Interviewer: What surface of the target does this binder cover?

Designer: A patch on the bacterial N-acetyltransferase YhdJ, made up mainly of a helix and the loop after it. An 87-residue minibinder lays its beta sheet across that patch. Every structure and binding outcome here is computed, not measured.

Interviewer: The target sequence is MSTFRLSLIDSDRDYLACFNVMRELRPHLPDAATFTTQARRQAGQGYHLMAAWQGDLVMGLVGYRIQENLLYGRFLYVDDLVATADVRHQGLGGLLIEAMREEAQRQDCAHLVLDTALGNALAQRFYFRQGLLSKGLHFSQAL

The starting binder is EVKLEIFNTESAKEAEKVVKERVKELKKDYKKIDVIAKPQDPKYKKGKENEKDETVNVKLDEEGEPKFYINVKDGRPLQAVIFYEEE

Co-folded model of the target and the binder:
Amino acid sequence: MSTFRLSLIDSDRDYLACFNVMRELRPHLPDAATFTTQARRQAGQGYHLMAAWQGDLVMGLVGYRIQENLLYGRFLYVDDLVATADVRHQGLGGLLIEAMREEAQRQDCAHLVLDTALGNALAQRFYFRQGLLSKGLHFSQAL
Amino acid sequence: EVKLEIFNTESAKEAEKVVKERVKELKKDYKKIDVIAKPQDPKYKKGKENEKDETVNVKLDEEGEPKFYINVKDGRPLQAVIFYEEE
Repeated sequence: MSTFRLSLIDSDRDYLACFNVMRELRPHLPDAATFTTQARRQAGQGYHLMAAWQGDLVMGLVGYRIQENLLYGRFLYVDDLVATADVRHQGLGGLLIEAMREEAQRQDCAHLVLDTALGNALAQRFYFRQGLLSKGLHFSQAL
Repeated sequence: EVKLEIFNTESAKEAEKVVKERVKELKKDYKKIDVIAKPQDPKYKKGKENEKDETVNVKLDEEGEPKFYINVKDGRPLQAVIFYEEE
């Protein structure tokens, strides 16, 4: 397994460096400047972005929030998880999930929570292999 | 193409029965089969997360039979997932 350095993203330069990898997960993002603006606004609302670096290149990303609701109490929610195609089979997704478990523990969270699409069997298999349980269905409606 | 089936069961005995029956059927048509089972309410305690953890592991033997290695209290509900794909 290649060695990756993990760090939180908090500068415009580093947000811009994350764009191409985030676009692999979120292909509707139009450009790096728009992504940076949206990510900074979300950071003001509790969004955190952690990158896995190999040298100066971003190879994977995890975006998360610490939240609280009546169902889970205090929990860490993973909004975004992606490893660039070049390293996807090198265990980076697992490394990022483990970093999220460690962060959730440091923040006294009772749960690690995420959703993935019903049609994405490979992501579902990945999360089951990471030890997560399927607890419910995610429903949405465009308005 | 990977396919999966999720079984929410009321106990380890039920999980073992359901998985063994389904894998027996799937083996007729699929060679790549894997099984994961976990306690449905894994407990997490600050500073004690590795102590008294309940565990479940499932391995398929040489004949493709699921073998369960279970360390949970009686009646613990399990979620079992069967993954299968064509060669």

Where do they meet?

Designer: Binder residues Ile6, Ile36, Val81 and Phe83 surround the target's Phe128. The binder's Asp34 and Glu85 form salt bridges with target Arg129 and Arg125 respectively, and its Gln79 hydrogen-bonds to the backbone of target Ser134. Each variant is built on, and compared with, the working design, meaning the best so far.

Interviewer: Does the mutation Val81Phe make the binder less effective?

Designer: Yes, it is predicted to be less effective. Val81, on the binder's fifth strand, rests against target Phe128. With phenylalanine there, no reliable complex emerges, probably because the ring crowds a space that suits a small side chain.

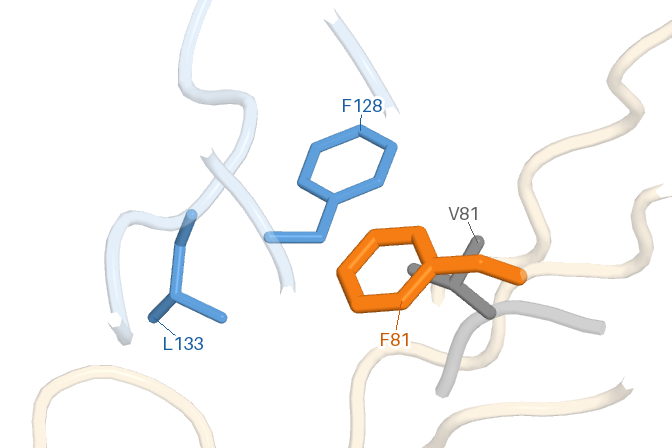
Val81Phe near target Phe128 and Leu133, with the old side chain gray, the new one orange and target residues blue. Throughout, dashed lines are the polar contacts of just the one model drawn; the description keeps to bonds found in a majority of the models.

Interviewer: Suppose someone swaps in Tyr44Glu, Lys46Leu and Gly47Val. Is that an upgrade?

Designer: No, the prediction is more of a wash. In this binder loop, position 44 loses its contact with target Gln105, Leu46 finds target Leu71 and Tyr72, and position 47 still makes no lasting contact. Gains and losses may cancel, and the starting binder stays.

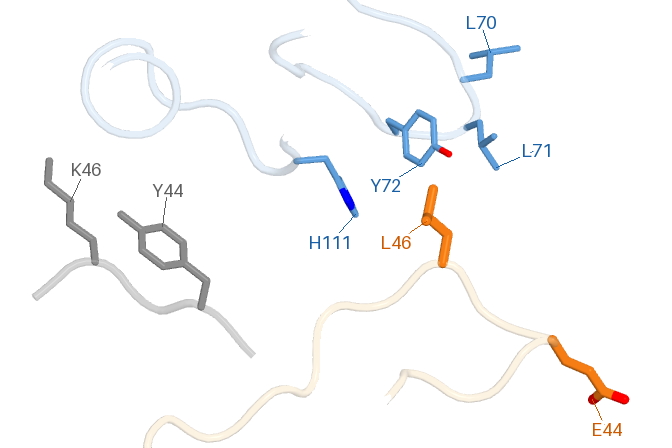
Lys46Leu and Tyr44Glu with target Leu70, Leu71, Tyr72 and His111, the old binder overlaid on the new pose.

Interviewer: Judge Leu4Lys with Tyr44Leu and Val81Thr. Does binding drop?

Designer: Yes, predicted binding drops sharply. Leu4, on the first strand, lies against target Ala121 and Gln124, while Tyr44 meets Gln105 and Val81 meets Phe128. The variant has no dependable placement. Adding charge and polarity to a hydrophobic face is a plausible cause, though no single mutation can be blamed.

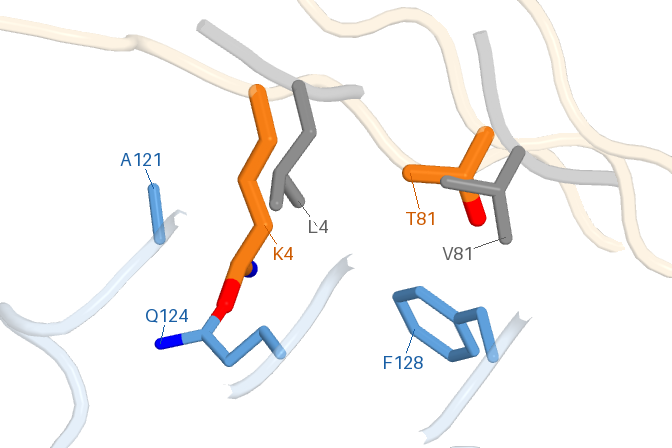
Leu4Lys and Val81Thr beside target Ala121, Gln124 and Phe128.

Interviewer: What does Glu49Asp do to complex formation?

Designer: It is predicted to leave it essentially unaffected. This loop residue keeps its charge and has no steady contact with the target at either length. It isn't carried forward.

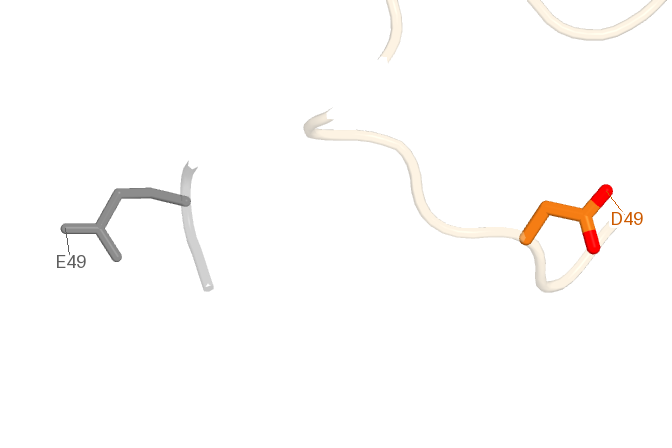
Glu49Asp, with the old binder overlaid on the new pose and no target residue near enough to draw.

Interviewer: Should Lys38Asn count as a gain-of-binding variant?

Designer: Yes, the predicted gain is large. Lys38, on the second strand, only grazes target Gly131 and Leu133. Asn38 sits against Gly131 and hydrogen-bonds to the backbone of Phe128 and Leu132. Backbone groups at the end of a helix often lack partners, and a short amide seems well placed to satisfy them. The binder's Gln40 also picks up Leu133 as Pro42 lets go, and Leu4 leaves Ala121. This becomes the working design.

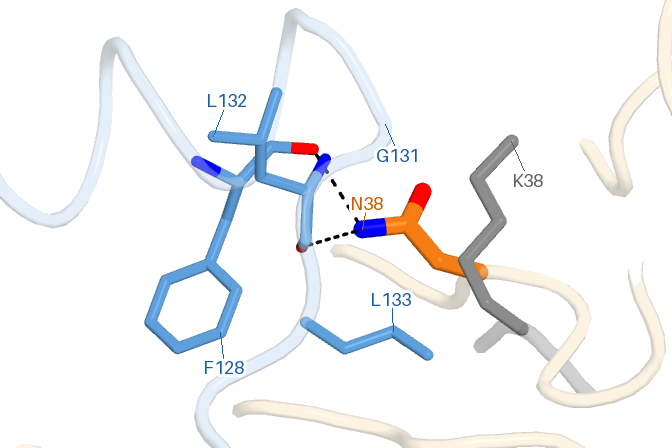
Lys38Asn with target Phe128, Gly131, Leu132 and Leu133.

Interviewer: Do Val2Thr, Glu10Asp and Pro39Leu together make the binder less effective?

Designer: No, it is predicted to be about equally effective. Position 2, in a loop, touches target Ala121 either way. Position 10 stays out of contact, and position 39, on the second strand, still only brushes Leu133. The binder's Tyr44 gains a hydrogen bond to target Glu98 and contact with Arg101, without clear benefit. The working design stands.

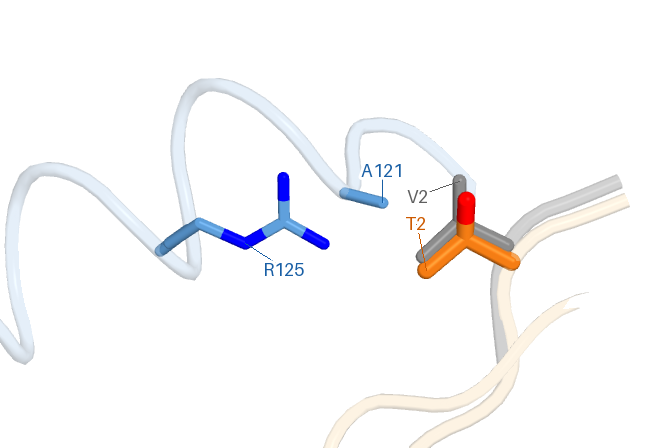
Val2Thr beside target Ala121 and Arg125.

Interviewer: Suppose we take Leu4Tyr, Ile6Met and Phe83Ala. An upgrade?

Designer: No, a severe predicted downgrade. Beforehand, Leu4 skims target Gln124 and Phe128, Ile6 on the same strand leans on Phe128, and Phe83 on the fifth covers Arg125 and Phe128. Afterwards the complex can't be modelled with confidence. Reshaping so much of the cluster likely spoils its fit, but the individual effects can't be separated.

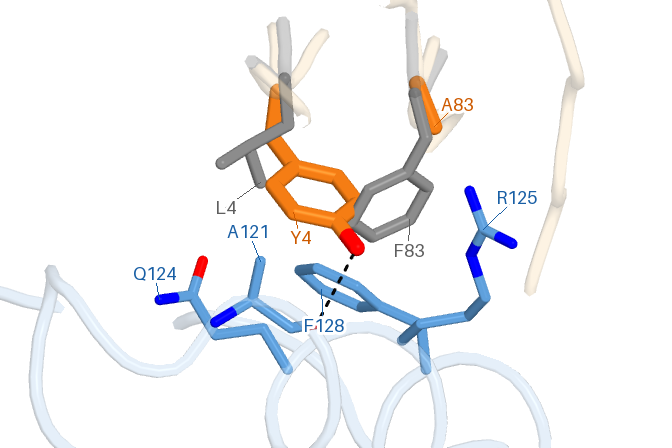
Leu4Tyr and Phe83Ala with target Ala121, Gln124, Arg125 and Phe128.

Interviewer: Judge Pro39Asp. Does binding fall?

Designer: No, it holds steady in the prediction. Both residues make only glancing contact with target Leu133, so this position seems peripheral enough to tolerate a charge. Proline stays in the working design.

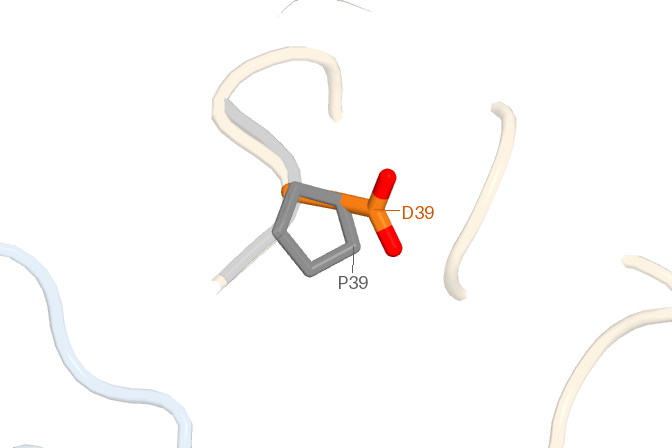
Pro39Asp, with no target residue close enough to be drawn.

Interviewer: Predict the effect of Gln79Tyr on complex formation.

Designer: It is predicted to be strongly disfavoured. Gln79, on the fifth strand, lies along target Leu133 and Ser134 and hydrogen-bonds to the latter's backbone. Tyrosine leaves no trustworthy arrangement. A rigid ring may be unable to fit as the slender, flexible amide does.

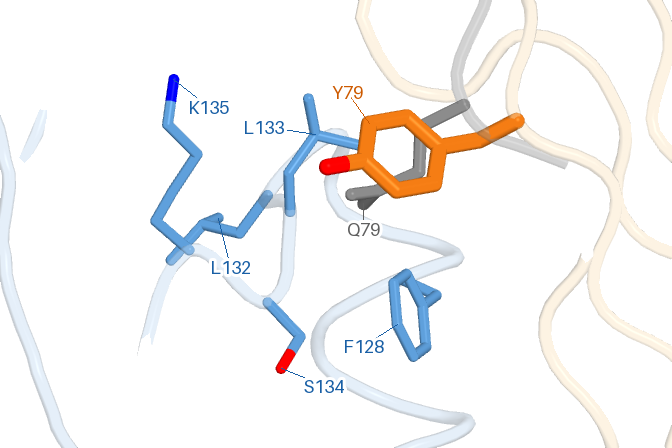
Gln79Tyr near target Phe128, Leu132, Leu133, Ser134 and Lys135.

Interviewer: Is Ile36Ala a gain-of-binding variant?

Designer: No, it loses a great deal of predicted binding. Ile36, on the second strand, nestles against target Phe128 and Arg129. Alanine loses the former and hardly reaches the latter, presumably leaving a gap in the hydrophobic cluster.

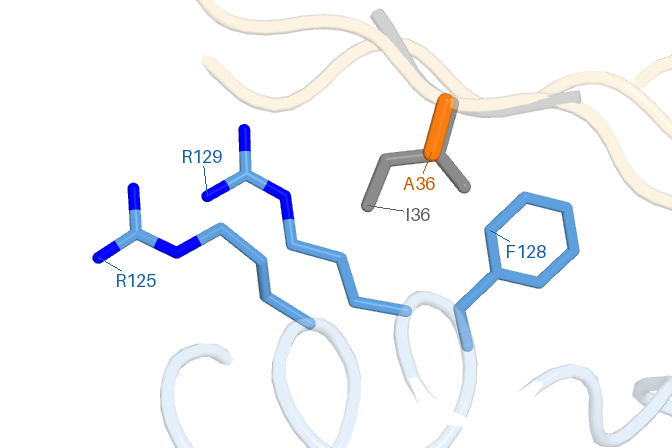
Ile36Ala opposite target Arg125, Phe128 and Arg129.

Interviewer: Does Asn38Glu render the binder less effective?

Designer: Yes, less effective in the prediction. Glutamate still touches target Gly131, but the backbone hydrogen bonds to Phe128 and Leu132 disappear. It is longer than asparagine and its charged tip cannot donate to backbone carbonyls, which may explain the loss. The binder shifts, and a regained salt bridge from its Glu85 to target Arg125 doesn't compensate.

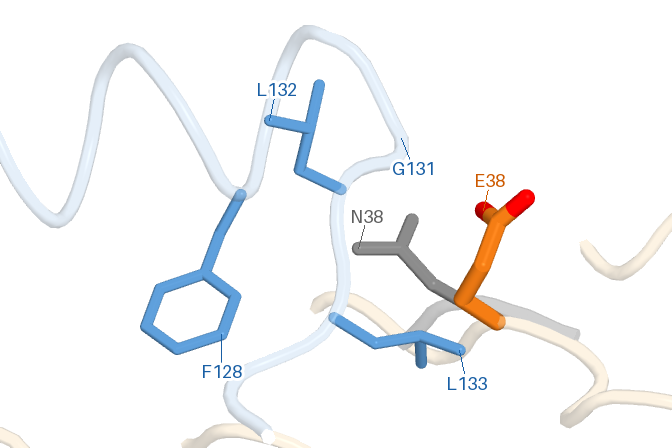
Asn38Glu with target Phe128, Gly131, Leu132 and Leu133.

Interviewer: Would swapping in Phe83Met be an upgrade?

Designer: No, a predicted downgrade. Methionine keeps the contact with target Arg125 but loses Phe128, even as the binder's Leu4 settles against Ala121 and Phe128. Covering both Arg125 and Phe128 seems to take a broad ring.

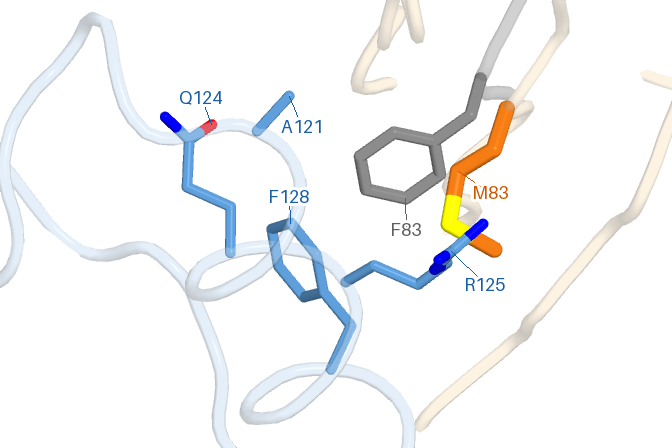
Phe83Met near target Ala121, Gln124, Arg125 and Phe128.

Interviewer: Judge Ile6Lys, Asn38His and Pro39Lys together. Does binding drop?

Designer: Yes, steeply, by prediction, and no convincing complex remains. A charge replaces Ile6 beside target Phe128, a ring replaces the amide that bonds to the target backbone, and another charge arrives near Leu133. The first two look likelier causes, since position 39 tolerates other residues, but none is isolated.

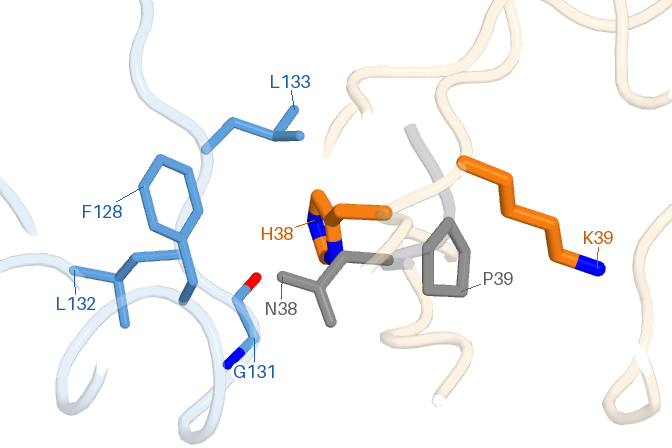
Asn38His and Pro39Lys with target Phe128, Gly131, Leu132 and Leu133.

Interviewer: How does Gln79His affect complex formation?

Designer: It is predicted to be heavily disfavoured. Yet histidine keeps glutamine's contacts with target Leu133 and Ser134, including the backbone hydrogen bond, and adds Phe128. The contacts don't explain this result, though both rings tried here fare badly.

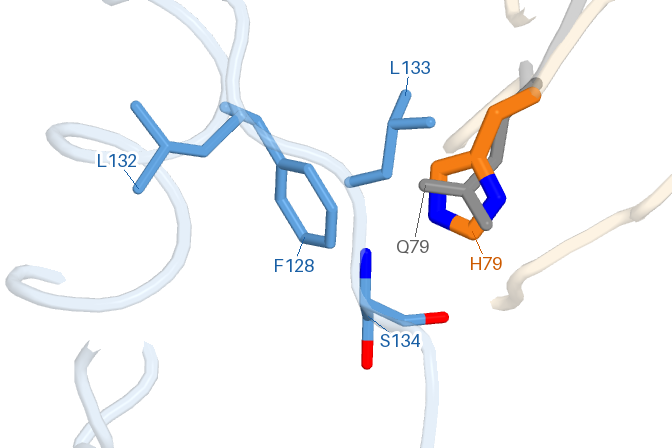
Gln79His beside target Phe128, Leu132, Leu133 and Ser134.

Interviewer: Should Ile36Leu be considered a gain of binding?

Designer: No, it is predicted to lose binding, though less than alanine does. Leucine still meets target Phe128 and Arg129, so the contacts offer no reason. Isoleucine's branching close to the backbone may suit the strand, or the local shape, better.

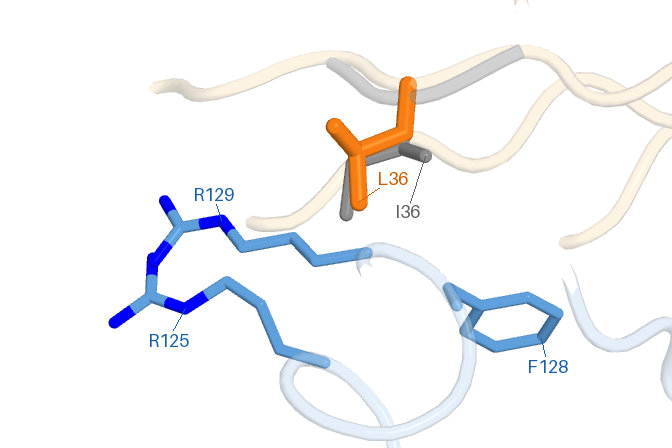
Ile36Leu opposite target Arg125, Phe128 and Arg129.

Interviewer: Do Val2Thr, Pro39Leu and Pro42Gly make the binder less effective?

Designer: No, more effective, as modelled. Their own contacts hardly change: position 2 stays on target Ala121, position 39 brushes Leu133, and loop position 42 remains out of contact. Elsewhere, the binder's Gln40 leaves Leu133, while Tyr44 hydrogen-bonds to target Glu98 and lies against it and Arg101.

Glycine might let the loop settle better. However, Tyr44 makes that same bond in the earlier neutral variant sharing Val2Thr and Pro39Leu, so the bond alone isn't the explanation, and Pro42Gly is never tried by itself. All three mutations enter the working design.

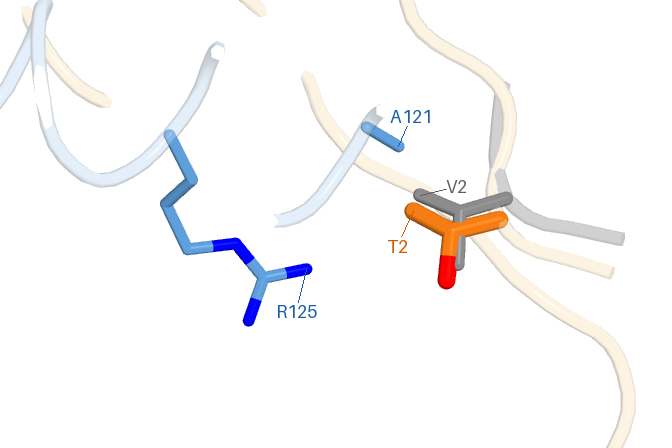
Val2Thr next to target Ala121 and Arg125.

Interviewer: Suppose someone introduces Val35Trp, Ile36Asp and Gln79Ser. Is that an upgrade?

Designer: No, a major predicted downgrade, with no reliable binding arrangement. Val35, on the second strand, only just reaches target Arg129, and tryptophan adds considerable bulk. Aspartate puts a charge where Ile36 meets Phe128, and serine may be too short to reach Ser134 as Gln79 does. Any of these could contribute.

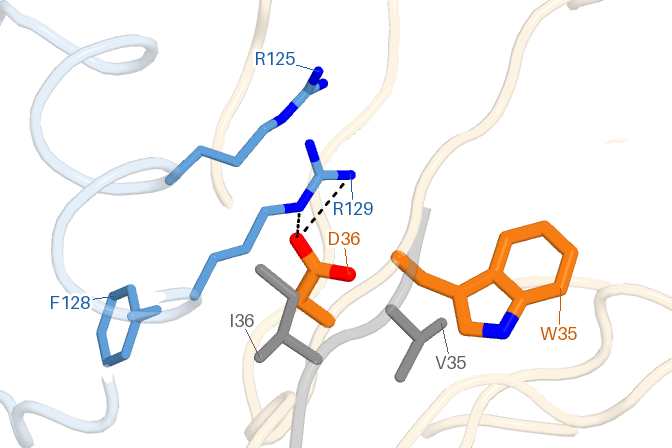
Ile36Asp and Val35Trp with target Arg125, Phe128 and Arg129.

Interviewer: Which design comes out best overall?

Designer: The one carrying Lys38Asn, Val2Thr, Pro39Leu and Pro42Gly. Its interface is confidently modelled, and it is predicted to bind far better than the starting binder.

Its sequence is ETKLEIFNTESAKEAEKVVKERVKELKKDYKKIDVIANLQDGKYKKGKENEKDETVNVKLDEEGEPKFYINVKDGRPLQAVIFYEEE

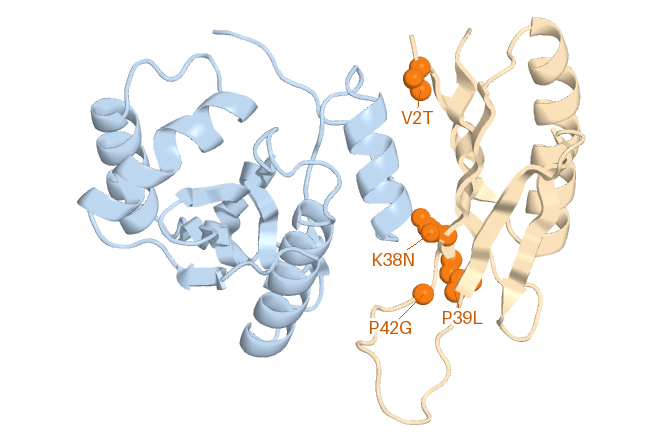
The final complex, with the target pale blue, the binder pale orange and side chains that differ from the start as orange spheres.

Interviewer: So what does this target want from a binder?

Designer: The predictions favour a snug hydrophobic cluster around target Phe128: isoleucine at binder position 36, a compact valine at 81 and an aromatic ring at 83, supported by Ile6. Beside it, they favour amides that hydrogen-bond to the target backbone, with Asn38 reaching Phe128 and Leu132, and Gln79 reaching Ser134.

Around the rim of the final model, the binder's Asp34 pairs with target Arg129, Lys46 with Glu102, and Tyr44 bonds to Glu98, although the worth of each is not isolated. Binder positions 39 and 49 appear tolerant of the changes tried.

The predictions argue against shrinking or reshaping position 36, enlarging 81, removing the ring at 83, placing rings at 79, or putting charged residues at 38. Charges within the hydrophobic cluster also look risky, though they appear only in combined variants.